# Side-chain edits in a minibinder against a bacterial rubrerythrin-domain protein

The target is a bacterial rubrerythrin diiron-binding domain-containing protein, or possibly one domain of it. The binding site is almost entirely helical and mixes charged side chains with a small hydrophobic patch.

Target sequence: MTIQTASEGISFARELETKSADFYEQLAGKFPAQAETFRSYAAANKKHVTNIERAYYGVITDAIEGCYAFKLEPEQYPLDWELGEVPELSSVLAKALQNEETIVRFYKEAAEQSKGTMADVPRAFLLVARKHEERIEELKSLAARQ

Starting binder, 75 residues: MKEKLTKKAIEDYIEILEDKADVMAFLIRNIDKLLKKPTKDNLKMAEELMEDLKRVIKDYLAQYNEFAEKLKEQQ

The predicted pose of the binder on its target:
Amino acid sequence: MTIQTASEGISFARELETKSADFYEQLAGKFPAQAETFRSYAAANKKHVTNIERAYYGVITDAIEGCYAFKLEPEQYPLDWELGEVPELSSVLAKALQNEETIVRFYKEAAEQSKGTMADVPRAFLLVARKHEERIEELKSLAARQ
Amino acid sequence: MKEKLTKKAIEDYIEILEDKADVMAFLIRNIDKLLKKPTKDNLKMAEELMEDLKRVIKDYLAQYNEFAEKLKEQQ
């Protein structure tokens, strides 16, 4: 189902950040040596949600709520949060990297589509995309040490 | 095993709580503005924002409780 309204776009972003946080919390429980890093990522996902929500609810215009700001197809942003019962670190890092790259693509496209219609929200999307890009580099470094 | 509460973790908890408080304030102001012009559409939108506010309050309390439990573990 196509994401079209401002609230639908914000809800999708909230959902993906929440599932990402849950994913990293699970990783922290399964990989004690990397637990501090993974918990830091989960905390960052919570900050991403509040950054986006502050931008959205901080702009008071009736026009934003009624605006068809988006034309996003969720199936173009596949995310896989499954770990299995006995996950291997190299496999979960590869999965994490795939998810993070998809999340970056989502935020960059969402920012482009909402430009000019959602005030500061596109800038919040780009800020959060940059945070995920930084995480990607950290995950690559961690994977290289394994 | 119980983790020590780092300076960064404390800063993260505080920042998240402050950000959620800002969101609650924005929601309350939006609701107030809608109710000052209580058309049928504005009343419906105000109800929707009241549900959003309820969600953010629950999220705030969950974050607060987690932080409070971490602080107790440091004693």

The middle of the site runs from the target's basic K46, K47 and R54, with T50 and E53 among them, to Y57, G58 and I60. The binder lays its first helix along this stretch and adds contacts from its second. Every structure and every effect on binding described here is computed, not measured. Each candidate is made from and compared with the working design, meaning the best design so far.

## D52->F

D52->F, in the second helix, is predicted to be strongly deleterious. The aspartate lies against target Y57 and hydrogen-bonds to it. With phenylalanine, the binder cannot be placed reliably on the target, so there are no new contacts to interpret. The ring cannot make that hydrogen bond and may also be too bulky. D52 stays.

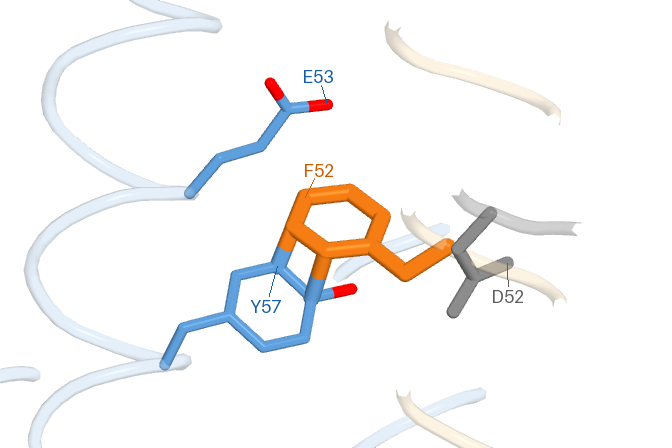
D52->F, with the old side chain in gray, the new one in orange and target E53 and Y57 in blue. Each close-up shows one of several predicted models, with close polar atoms joined by dashes; a bond that most other predictions lack is treated as absent in the text.

## E3->D

E3->D, in the N-terminal loop, is predicted to be neutral. Glutamate forms a salt bridge with target R39, whereas the shorter aspartate finds no lasting partner. That peripheral bridge apparently contributes little, and the working design is unchanged.

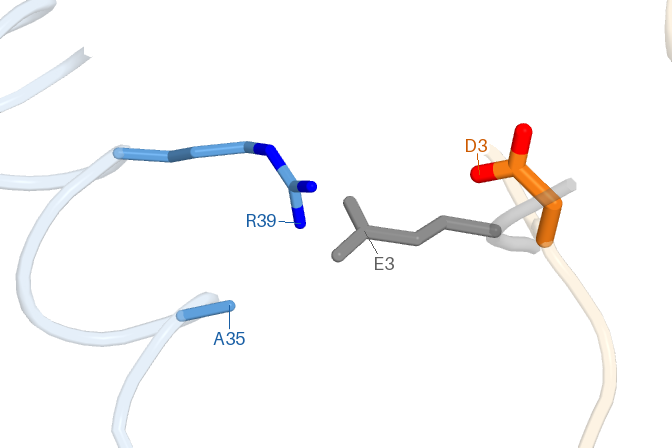
E3->D beside target A35 and R39.

## K8->T/R55->Y

For K8->T/R55->Y, one edit in each helix, the predicted effect is strongly negative. Binder K8 sits near the like-charged target K47, while binder R55 rests against target R14 and forms a salt bridge with target E53. The edited binder has no dependable bound arrangement. Losing the salt bridge is a plausible cause, but the edits cannot be judged separately, and neither is kept.

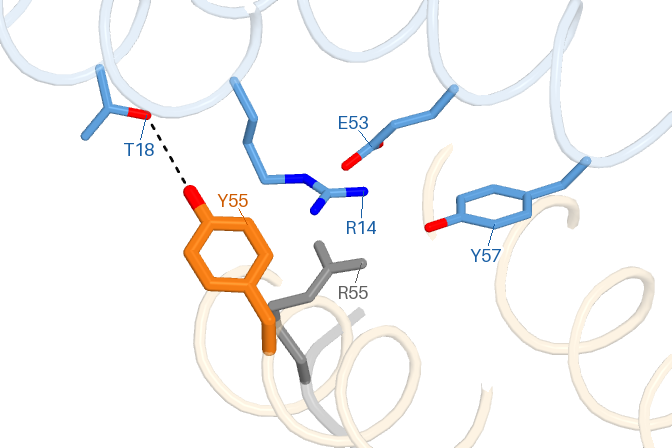
R55->Y with target R14, T18, E53 and Y57.

## D19->A

D19->A, midway along the first helix, is predicted to be highly beneficial. The aspartate looks well occupied: it touches target T50 and R54, with a hydrogen bond to the former and a salt bridge to the latter. Alanine simply packs against T50. The cost of fitting a carboxylate here and stripping away its water may exceed what those polar bonds return. A19 enters the working design.

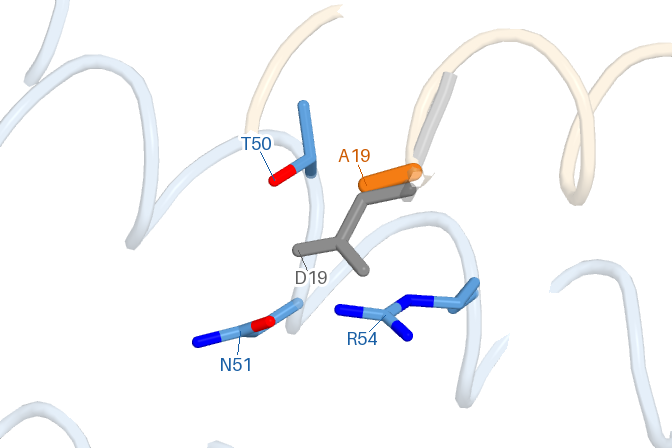
D19->A facing target T50, N51 and R54.

## N30->M/V56->T

The pair N30->M/V56->T is predicted to be harmful. In the first helix, N30 hydrogen-bonds to the backbone of target Y57 and touches target I60; methionine gives up both for a contact with target T61. Position 56, in the second helix, makes no consistent target contact with either side chain. The lost hydrogen bond is a natural suspect, although threonine could also weaken the binder's own helix. Both edits are dropped.

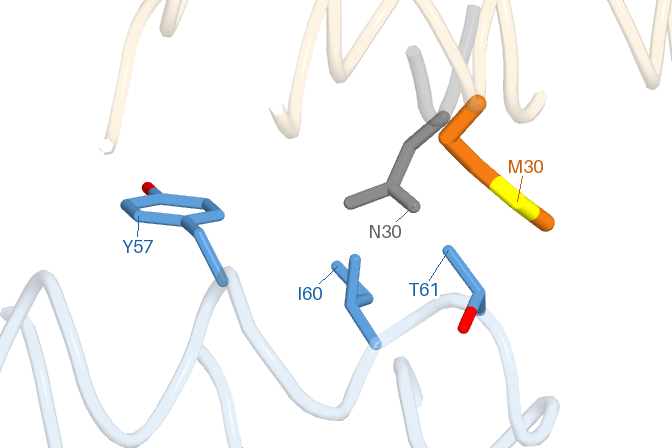
N30->M near target Y57, I60 and T61.

## L27->I

L27->I, in the first helix, is predicted to be helpful. Both isomers lie against target Y57, and the differences appear around them. Binder L49 now reaches Y57 and binder K33 reaches target I60, while packing is lost between binder D22 and target R54 and between binder N30 and I60. Branching closer to the backbone may alter how the helices settle around the tyrosine. I27 is carried forward.

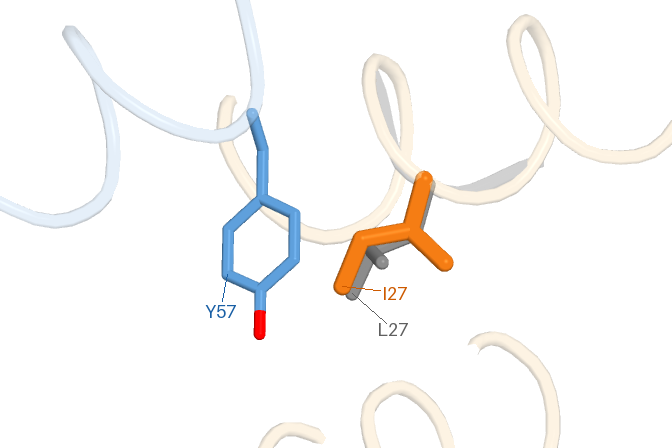
L27->I next to target Y57.

## A19->G

The predicted effect of A19->G is positive. Alanine packs against target T50, whereas glycine only grazes T50 and target R54. Further along, binder N30 regains its contact with target I60 and binder K33 loses its own. Glycine usually costs helix stability, but the progression from aspartate through alanine to glycine suggests that the helices approach closely here and benefit from the room. The working design now has G19 and I27.

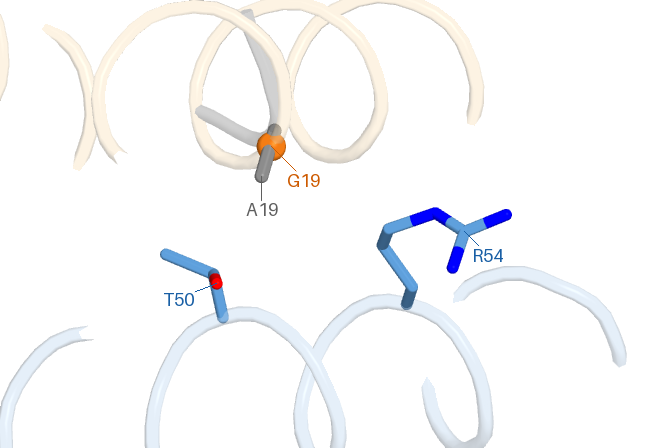
A19->G opposite target T50 and R54.

## D22->G/D52->E

D22->G/D52->E is predicted to be very harmful. In the first helix, glycine removes the packing and salt bridge between D22 and target R54. At position 52, glutamate preserves the hydrogen bond and packing with target Y57 and adds a salt bridge to target R14, but binder R55 loses its hydrogen bond to Y57. The damage could come from leaving R54 without its partner, from another glycine one turn from binder G19, or from disturbing the groups around the tyrosine. Neither edit is retained.

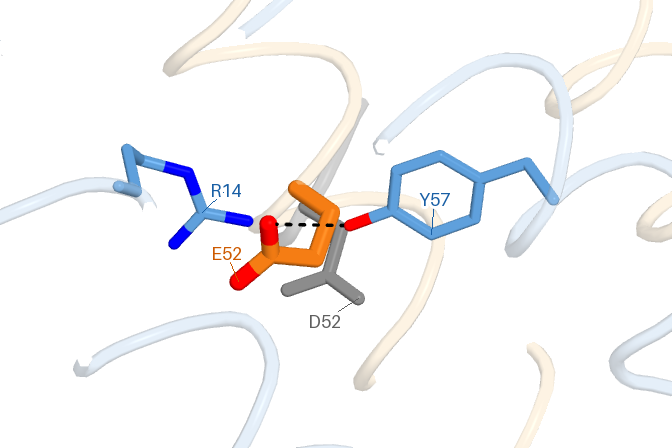
D52->E with target R14 and Y57.

## F26->L/D59->E

Together, F26->L/D59->E are predicted to be beneficial. In the first helix, leucine touches target R54, Y57 and G58, just as phenylalanine does. In the second, D59 has no stable target partner, and glutamate brings its charge near target E53, which would ordinarily be unfavorable. The contacts do not explain the gain. A better fit for leucine and the higher helix propensity of glutamate are both possible. Both edits join the working design.

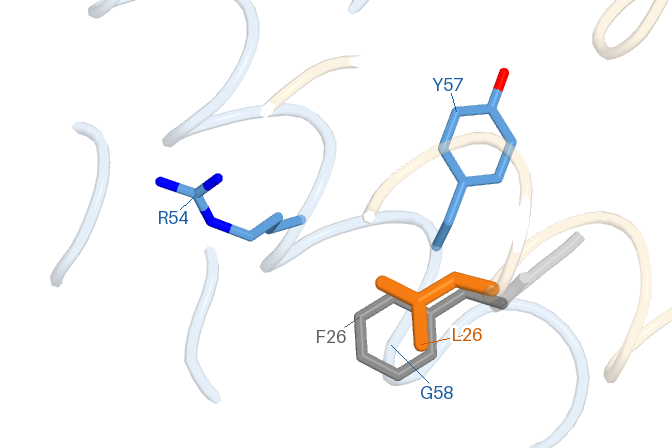
F26->L beside target R54, Y57 and G58.

## I16->L

I16->L, in the first helix, is predicted to be deleterious. Isoleucine rests on target A43 and K46, while leucine shifts to K46 and K47. Binder K20 gains a salt bridge with target E53, but binder D12 stops packing against K47, and binder D22 and V23 stop packing against target R54. The change in shape seems to unseat the helix over several turns, and I16 remains.

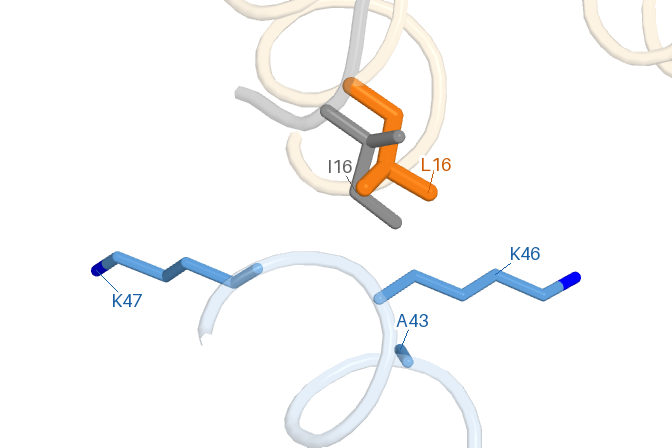
I16->L with target A43, K46 and K47.

## E48->R

The charge reversal E48->R, in the second helix, is predicted to be neutral. It replaces a like-charge approach to target E65 with a salt bridge. That looks attractive, but E65 lies in a loop at the edge of the site, where water and mobility may blunt both repulsion and attraction. The edit is not carried forward.

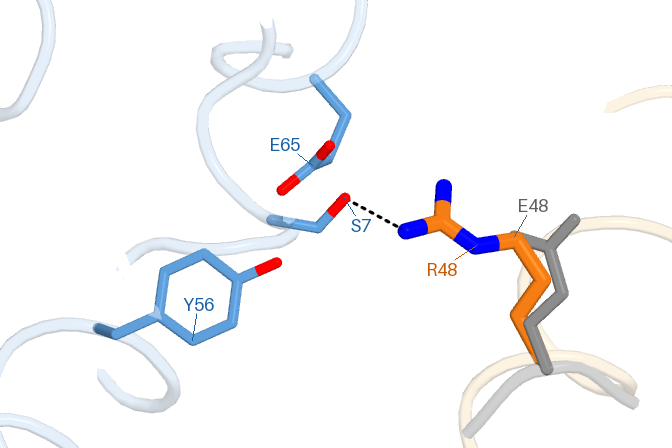
E48->R near target S7, Y56 and E65.

## R55->W

R55->W has a negative predicted effect. Tryptophan keeps the packing against target R14 and removes the repulsion from it, but loses arginine's salt bridge to target E53 and hydrogen bond to target Y57. Elsewhere, binder K20 and K33 gain salt bridges to target E53 and D62, respectively, and binder N30 loses target I60. Arginine's polar bonds appear to outweigh its awkward neighbor, a reading consistent with the candidate carrying tyrosine here. R55 stays.

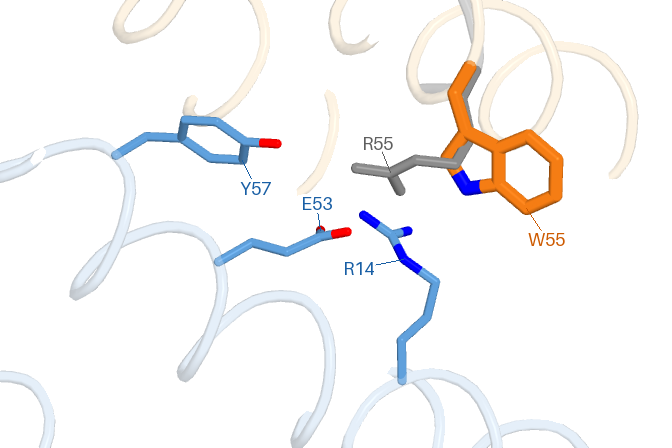
R55->W among target R14, E53 and Y57.

## E15->D

E15->D, in the first helix, is predicted to be harmless, with no gain either. Both acids lie against target K47 and form a salt bridge with it, although binder L26 loses touch with target G58 after the edit. The flexible lysine can probably accommodate either length. The working design keeps E15.

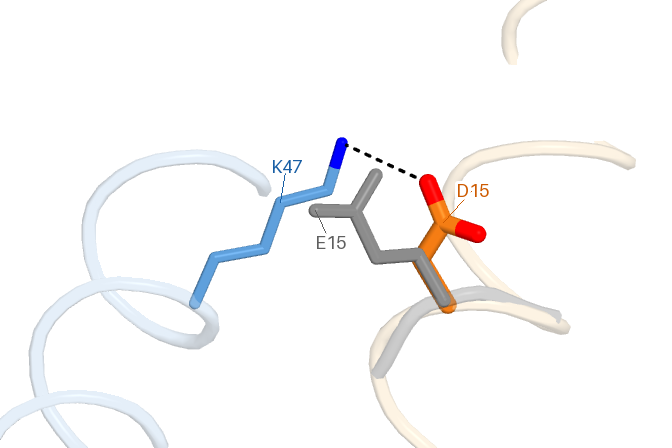
E15->D beside target K47.

## L49->F

For L49->F, in the second helix, the predicted effect is negligible. Leucine contacts target Y57, and the larger ring reaches target I60 as well, while binder E48 is no longer close to target E65. There seems to be room for extra bulk but little reward for it, and L49 remains.

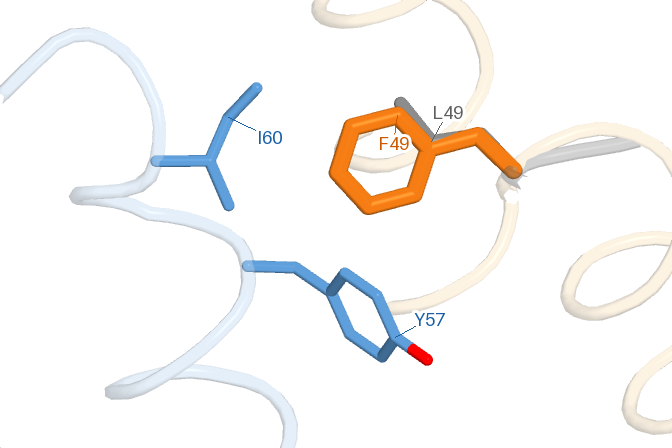
L49->F with target Y57 and I60.

## D22->E

D22->E is predicted to be neutral. The longer acid keeps the salt bridge to target R54 but no longer packs against it. Binder V23 also loses its packing on R54, as does binder L26 on target G58. The charge pairing may matter more here than the exact fit. The working design is unchanged.

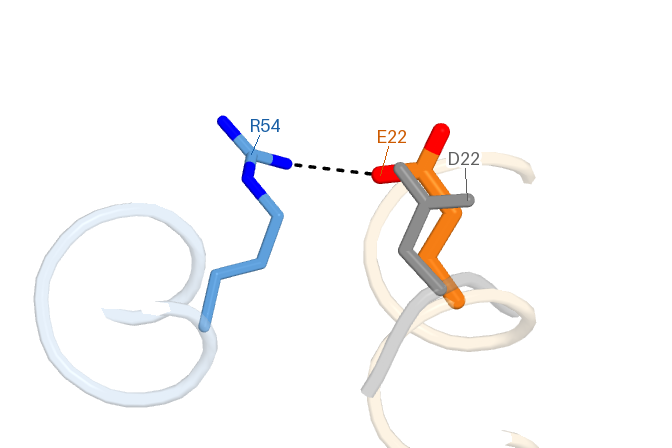
D22->E facing target R54.

## L34->E

L34->E, toward the end of the first helix, is predicted to be harmful. Leucine makes no persistent target contact, whereas glutamate touches target T61 and approaches the like-charged target E65. Binder E48 is no longer near E65, and binder D22 loses its packing against target R54. The new repulsion may be responsible, or leucine may support the binder's own fold. The edit is set aside.

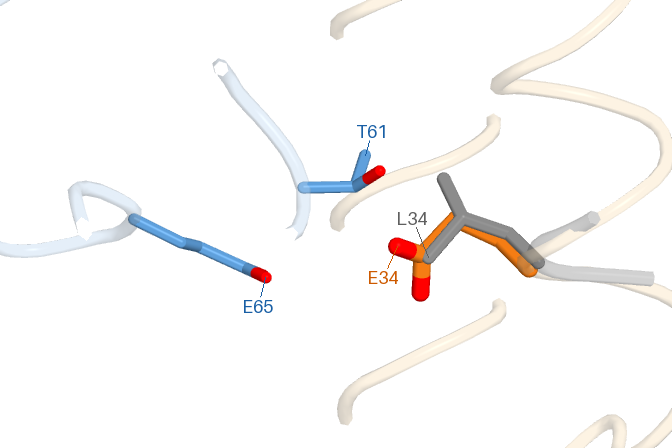
L34->E near target T61 and E65.

## I16->M

I16->M is predicted to be strongly deleterious. Like leucine, methionine keeps target K46 but trades target A43 for K47. Packing is again lost between binder D12 and K47 and between binder V23 and target R54, and binder Q63 loses its hydrogen bond to K46. Since both replacements are hydrophobic, the position probably depends on the compact, beta-branched shape of isoleucine, which stays.

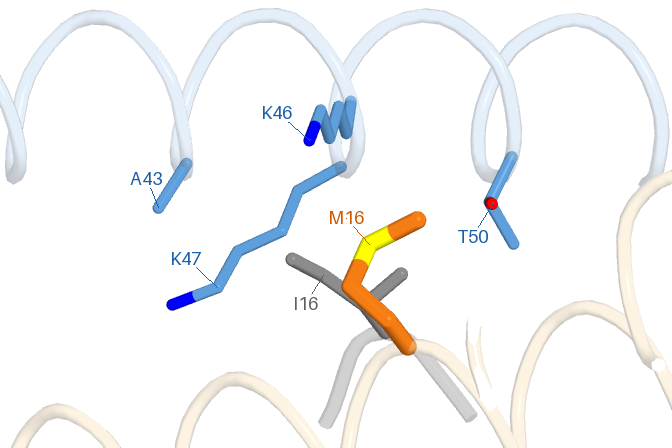
I16->M with target A43, K46, K47 and T50.

## The design carrying D19->G/F26->L/L27->I/D59->E

The best design overall is the working design left by F26->L/D59->E, which also carries G19 and I27. It is predicted to be far better than the start, and its interface is modelled with confidence.

Final sequence: MKEKLTKKAIEDYIEILEGKADVMALIIRNIDKLLKKPTKDNLKMAEELMEDLKRVIKEYLAQYNEFAEKLKEQQ

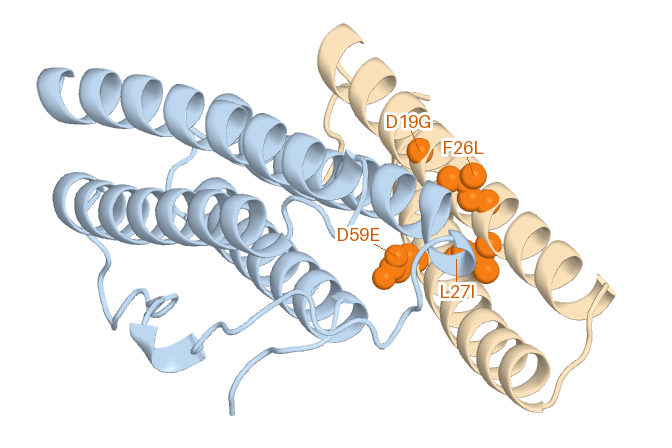
The whole final complex, with the target in pale blue, the binder in pale orange and the side chains that differ from the start as orange spheres.

## What this target wants from a binder

The predictions favor a first helix that fits closely along the site, with isoleucine at binder position 16 against target A43 and K46, and as little side chain as possible at position 19, opposite target T50. Acids at binder positions 12, 15 and 22 pair with target K47 and R54, and either length is tolerated at 15 and 22.

Around target Y57, the favored design combines aliphatic packing from binder V23, L26, I27 and L49 with hydrogen bonds from binder N30, D52 and R55. Isoleucine is preferred to leucine at 27, while L26 and E59 are supported only as a pair.

The predictions argue against aromatic replacements for binder D52 or R55, leucine or methionine at 16, aspartate at 19 and glutamate at 34. Removing the side chain at 22 or the amide at 30 is also suspect, though that evidence comes from paired edits. Peripheral salt bridges to target R39 and E65 make little predicted difference, so the priorities are close fit along the first helix and the polar contacts around target Y57.